The target is an alphaproteobacterial protein containing a flagellar basal body rod protein N-terminal domain. Its site is mostly helical and brings together residues from near both ends of the chain.

Target sequence: MFNDIKILQNMSALASHAEKRHALIAENIANADTPGFKAKDLQPFSEIYKKAAQNGQKIGALEAKVQLMEAGDIASPNGNTVSLEQQTMLAAQTKGEHEMALAVYRKTLEMMKMAIGKNI

Starting nanobody: QVQLVESGGGMVQPGGSLRLSCAASGFTFSDYIMSWVRRAPGKGPEWVSDIDPFGVFIYYADSVKGRFTISRDNAKNTLYLQMNSLKPEDTALYYCVKFAVYGDEESLSWGQGTQVTVSS

All structures and outcomes here are computed predictions, plausible but untested by experiment. Numbering is sequential along each chain, and residues belong to the nanobody unless marked as the target's. Each mutant is compared with the parent sequence, the best design so far.

## Asparagine at 99

What does p.Phe99Asn do in CDR3?

Computed binding goes down sharply. Phe99 rests against target Leu109, Met112, Lys113 and Ile116, whereas the mutant cannot be placed reliably. A small polar amide probably suits this largely hydrophobic patch poorly.

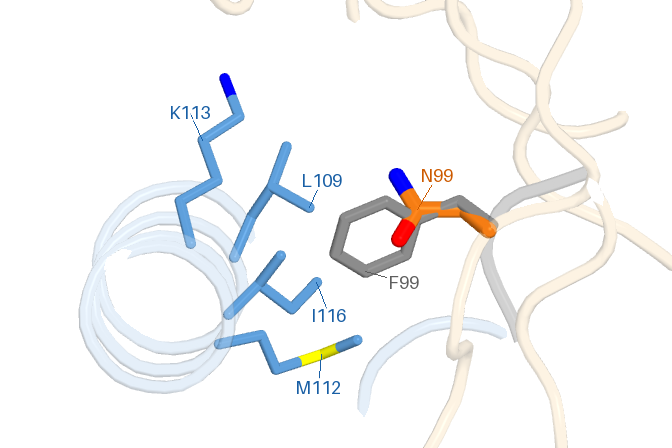
The p.Phe99Asn site, with the old side chain in gray, the new in orange, and target Leu109, Met112, Lys113 and Ile116 in blue. Each close-up shows one of several predicted models, with close polar atoms joined by dashes; the discussion ignores those that don't recur across predictions.

## Tryptophan at 99

How does p.Phe99Trp fare?

It outperforms in silico and becomes the parent sequence. Trp99 meets the same target residues, and its larger ring may cover them more fully. Elsewhere, Ile33 loses target Tyr105, while Glu106 reaches target Ile5 and nears the like-charged target Asp4.

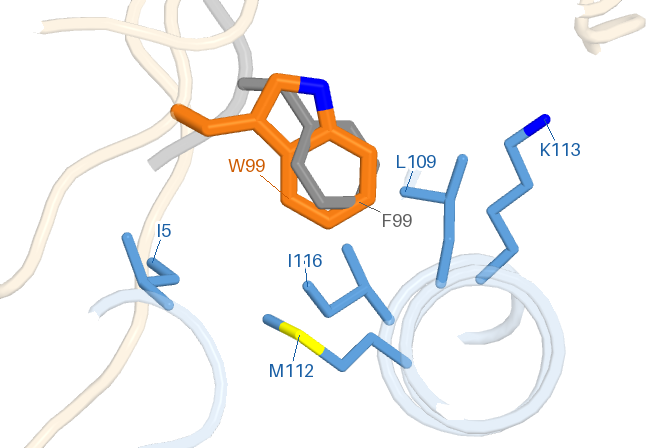
Mutation p.Phe99Trp beside target Leu109, Met112, Lys113 and Ile116.

## Threonine at 57

What follows from p.Phe57Thr in CDR2?

The mutant is inferior by the score. Threonine keeps target Leu102 and Tyr105 but loses the ring's contacts with target Met11, Ser12, Ala15 and Ala101. It seems too short to span both helices, though contacts also change in CDR1 and CDR3.

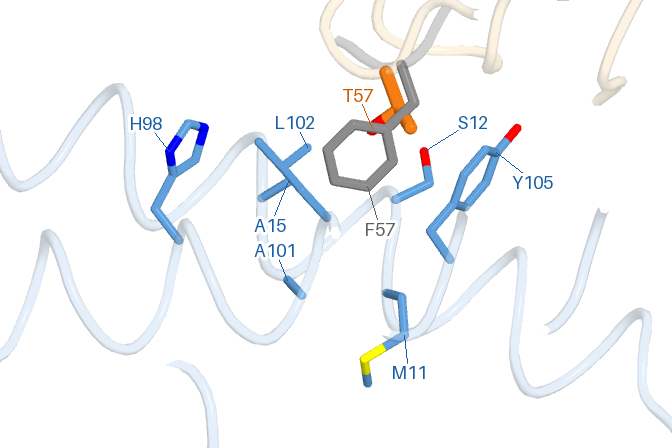
Mutation p.Phe57Thr with target Met11, Ala15, Leu102 and Tyr105.

## Positions 33, 51, 54 and 106

How does p.Ile33Leu + p.Ile51Asn + p.Phe54Ile + p.Glu106Ile compare?

It underperforms in silico. Residue 33 trades target Leu8 for Leu109, residue 51 stops brushing target Tyr105, and residue 54 loses target Ser16 and its backbone hydrogen bond to target Ser12. Residue 106 leaves target Asp4 and Ile5 for Ile116. No single mutation can be blamed from this mutant alone.

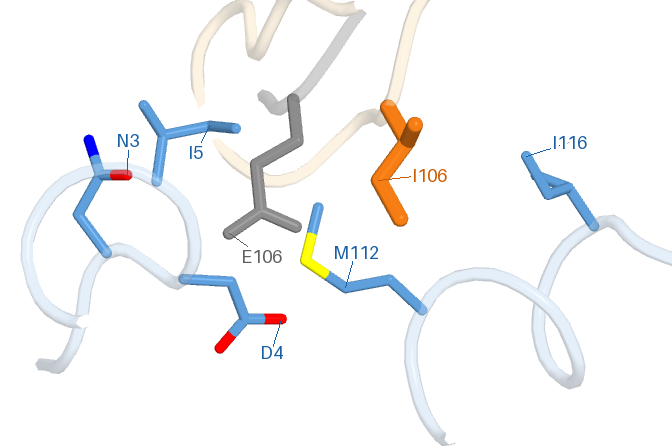
Mutation p.Glu106Ile with target Asp4, Ile5, Met112 and Ile116.

## Arginine at 57

What is the effect of p.Phe57Arg?

Computed binding goes far down. The phenyl ring lies among target residues including Met11, Ala15, Leu102 and Tyr105, but arginine yields no dependable arrangement. Burying a charge in these mostly nonpolar surroundings is probably costly.

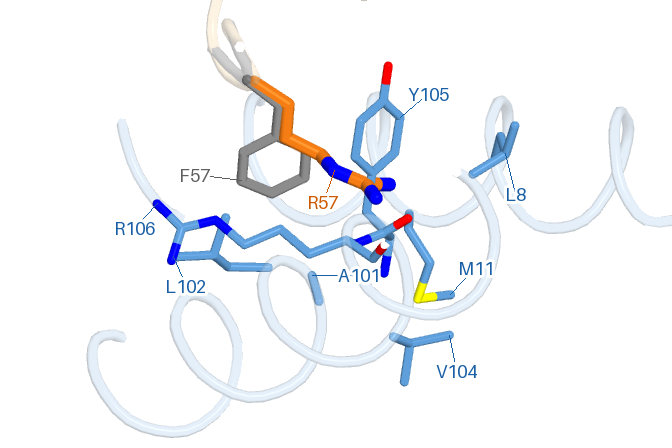
Mutation p.Phe57Arg overlaid on the parent pose, near target Met11, Leu102 and Tyr105.

## Isoleucine at 54

What does p.Phe54Ile do alone?

By the score, it is markedly inferior. Phe54 covers target Ser12, Ala13 and Ser16, and the mutant has no trustworthy placement. A flat ring may lie over these small residues better than a branched chain. The earlier combination containing this mutation suffers less, so context appears to matter.

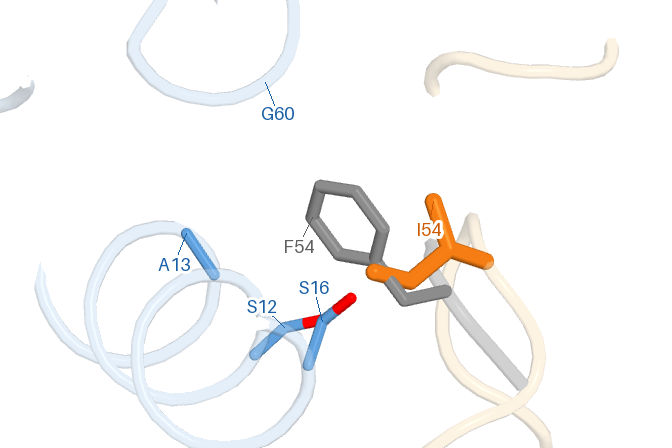
Mutation p.Phe54Ile with target Ser12, Ala13, Ser16 and Gly60.

## Glycine at 54

And what about p.Phe54Gly?

This mutant underperforms badly in silico. The nanobody sits differently, with Gly54 only grazing target Glu19. The backbone hydrogen bond to target Ser12 disappears along with the ring's packing, suggesting that the ring helps position the loop.

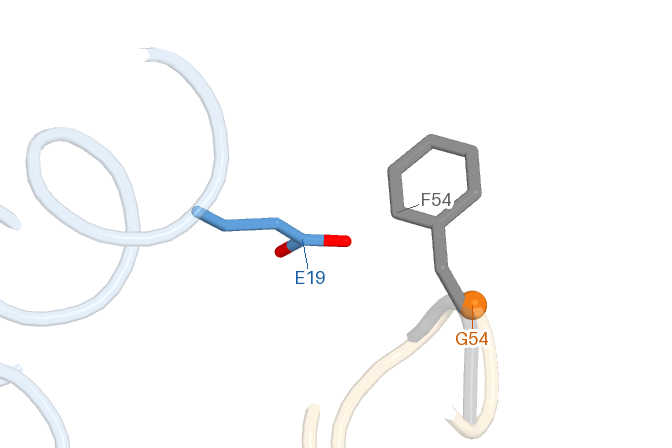
Mutation p.Phe54Gly near target Glu19, with the parent overlaid on the new pose.

## Positions 31, 50, 51 and 57

What comes of p.Asp31Arg + p.Asp50Thr + p.Ile51Leu + p.Phe57Asp?

Computed binding goes down steeply, and no reliable complex emerges. In the parent, Asp31 and Asp50 form salt bridges with target Lys58 and Lys113, respectively, while Ile51 makes little contact. Removing both acids and replacing the Phe57 ring with a charge could each contribute.

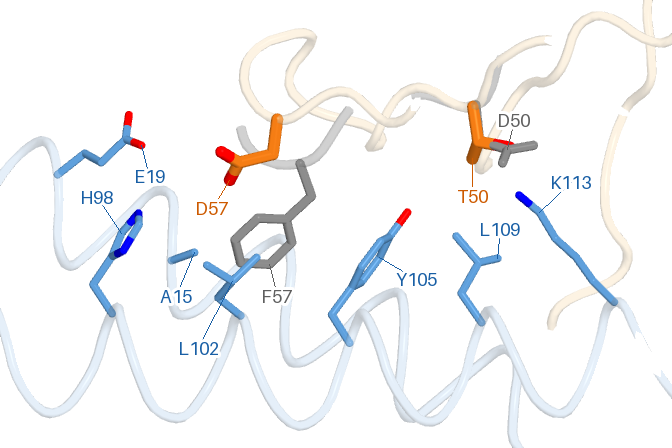
Mutations p.Phe57Asp + p.Asp50Thr overlaid on the parent pose, near target Leu102, Tyr105, Leu109 and Lys113.

## Proline at 106

How does p.Glu106Pro perform in CDR3?

Computed binding goes up, and the mutation is carried forward. Glu106 hydrogen-bonds to the backbone of target Asp4 but brings two negative charges together. Pro106 leaves target Asp4 and Ile5, keeps target Met112 and adds target Ala115 and Ile116. Less repulsion and more nonpolar packing may explain the gain. Tyr32 also picks up target Ile5, and Ile33 regains target Tyr105.

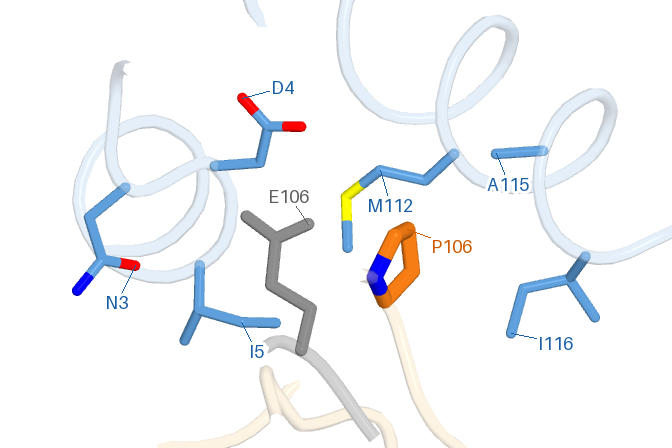
Mutation p.Glu106Pro with target Asp4, Met112, Ala115 and Ile116.

## Isoleucine at 106

What happens with p.Pro106Ile?

The result is far inferior by the score. Isoleucine retains target Met112 and Ile116 but misses target Ala115, and Pro53 loses target Ser12. These modest changes hardly explain so large a drop; proline's constraint on the loop may matter.

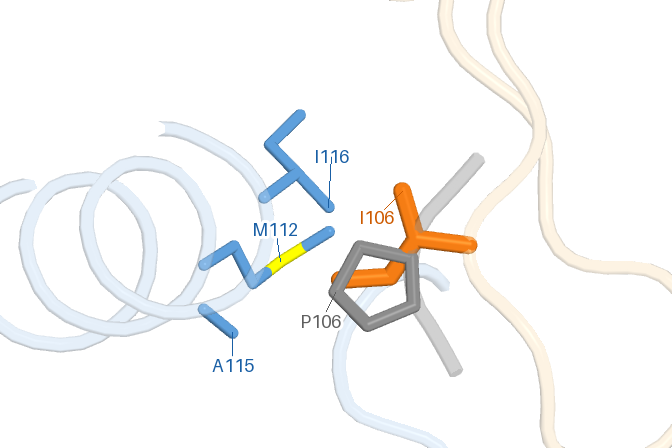
Mutation p.Pro106Ile beside target Met112, Ala115 and Ile116.

## Positions 57, 99, 104 and 107

Where does p.Phe57Trp + p.Trp99Phe + p.Asp104Arg + p.Ser107Met stand?

It greatly underperforms in silico, with no convincing placement. Residues 57 and 99 are well packed in the parent, whereas Asp104 only skims target Met1 and Ser107 target Ile116. Undoing the gain at 99 and perhaps crowding 57 are plausible causes, but neither is isolated here.

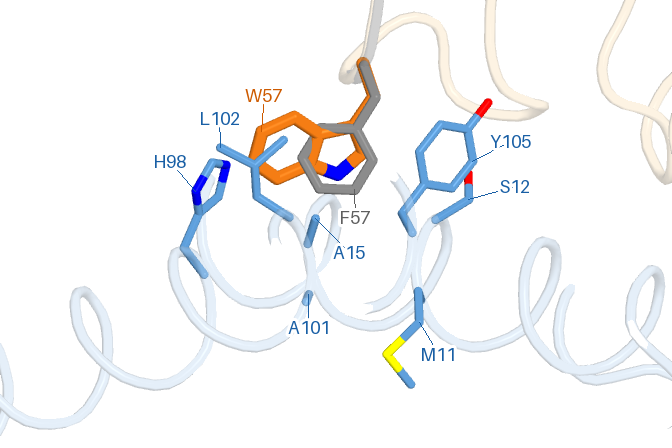
Mutation p.Phe57Trp overlaid on the parent pose, near target Ala15, Ala101, Leu102 and Tyr105.

## Positions 33, 57, 100 and 101

What does p.Ile33Pro + p.Phe57Tyr + p.Ala100Gly + p.Val101Thr do?

It is superior by the score, so all four mutations enter the parent sequence. Pro33 keeps target Leu8 but releases target Tyr105. Tyr57 holds target Leu102 and Tyr105 and trades target Ala15 and Ala101 for Arg106, a polar neighbor that may suit its hydroxyl. Residues 100 and 101 stay by target Ile5, and Asp31 loses its salt bridge. Credit belongs to the set.

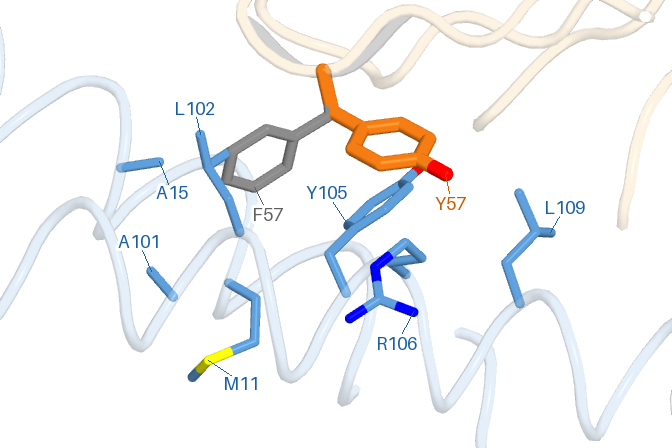
Mutation p.Phe57Tyr with target Ala15, Leu102, Tyr105 and Arg106.

## Positions 31, 52, 57 and 107

How does p.Asp31Ile + p.Asp52Glu + p.Tyr57Arg + p.Ser107Asn fare?

Computed binding goes down heavily, leaving the mutant's contacts uncertain. In the parent, Asp31 makes a backbone hydrogen bond to target Gln9, and Asp52 hydrogen-bonds to target Ser12, a fit that longer glutamate might disturb. Arginine at 57 is a suspect given its earlier result, though the effects cannot be separated.

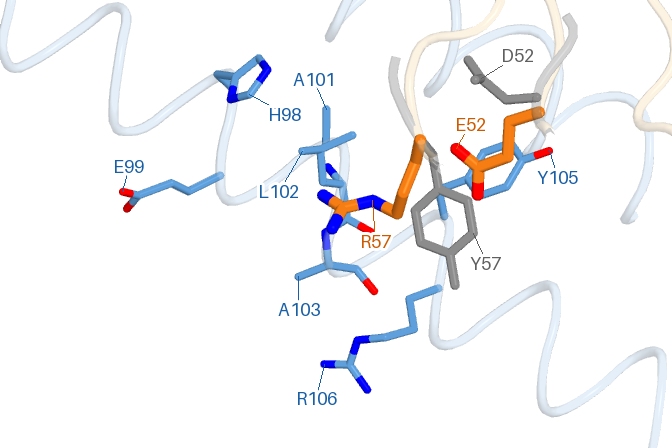
Mutations p.Asp52Glu + p.Tyr57Arg overlaid on the parent pose, near target Leu102, Tyr105 and Arg106.

## Glycine at 33

What follows from p.Pro33Gly in CDR1?

In silico, it underperforms by a wide margin. Proline's packing against target Leu8 gives way to a faint touch on target Tyr105. The nanobody shifts, separating Tyr32 from target Ile5 and Trp47 from target Ile120, and breaking the backbone hydrogen bond from Phe54 to target Ser12. Glycine may be too small or flexible here.

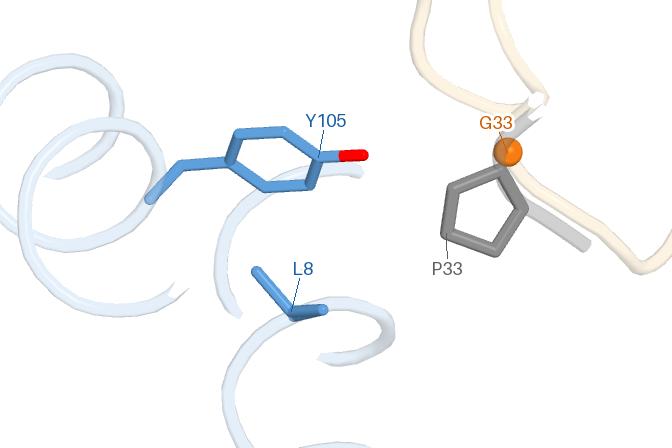
Mutation p.Pro33Gly with target Leu8 and Tyr105.

## Tryptophan at 101

What is the effect of p.Thr101Trp?

Computed binding is about level, and the parent sequence stays. Tryptophan keeps target Ile5 and adds target Asn3 and Asp4, while Pro33 also reaches target Ile5. Extra contact near this chain end apparently adds little.

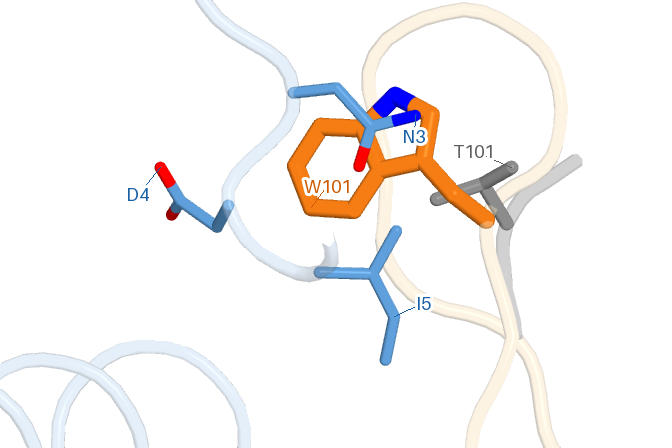
Mutation p.Thr101Trp beside target Asn3, Asp4 and Ile5.

## Valine at 100

How does p.Gly100Val compare?

It roughly ties by the score and is not retained. Either residue merely brushes target Ile5, and Thr101 loses its packing there at no evident cost, suggesting a peripheral contact.

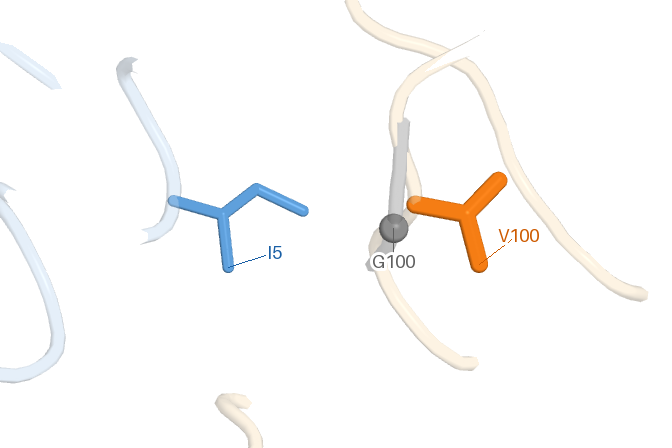
Mutation p.Gly100Val near target Ile5.

## Leucine at 33

What happens with p.Pro33Leu?

Computed binding goes down. Leucine leaves target Leu8 for Tyr105 and Leu109. Asp31 regains its salt bridge with target Lys58 but loses its bond to target Gln9, while Tyr32 and Pro53 part from target Ile5 and Ser12, respectively. Leucine's shape may unsettle the neighboring loops.

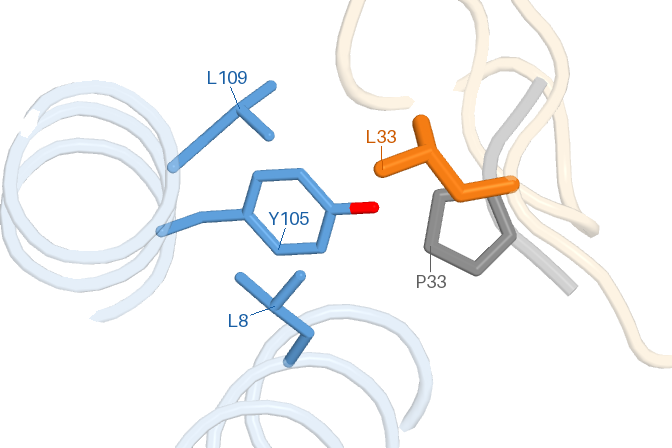
Mutation p.Pro33Leu with target Leu8, Tyr105 and Leu109.

## What the predictions favor

The best design carries p.Ile33Pro + p.Phe57Tyr + p.Phe99Trp + p.Ala100Gly + p.Val101Thr + p.Glu106Pro. It far outperforms the starting nanobody in silico, with a confidently predicted interface.

Final sequence: QVQLVESGGGMVQPGGSLRLSCAASGFTFSDYPMSWVRRAPGKGPEWVSDIDPFGVYIYYADSVKGRFTISRDNAKNTLYLQMNSLKPEDTALYYCVKWGTYGDEPSLSWGQGTQVTVSS

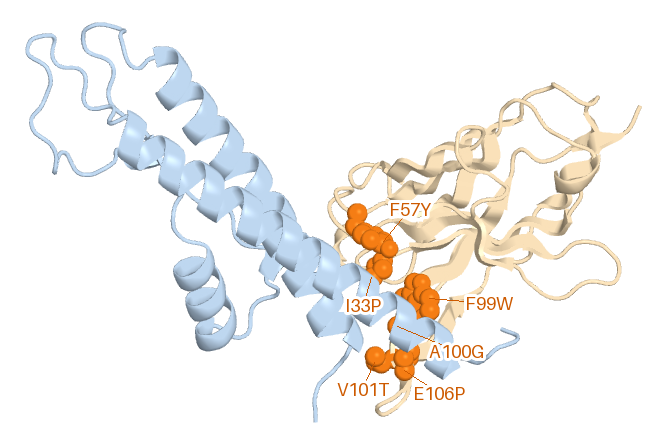
The final complex, with the target pale blue, the nanobody pale orange and side chains that differ from the start as orange spheres.

The predictions favor three aromatic anchors: phenylalanine at 54 over target Ser12, Ala13 and Ser16; tyrosine or phenylalanine at 57 against target Leu102 and Tyr105; and tryptophan at 99 on target Leu109, Met112, Lys113 and Ile116. Proline is preferred at 106, beside target Ala115, and does better than glycine or leucine at 33, against target Leu8. Positions 100 and 101 tolerate the larger residues tried.

The best design also keeps Asp50 paired with target Lys113, Asp52 bonded to target Ser12, and hydrophobic framework residues around target Ile120, though none is tested alone. The predictions argue against removing the aromatic anchors, placing a charge at 57, or putting an acid at 106 near target Asp4.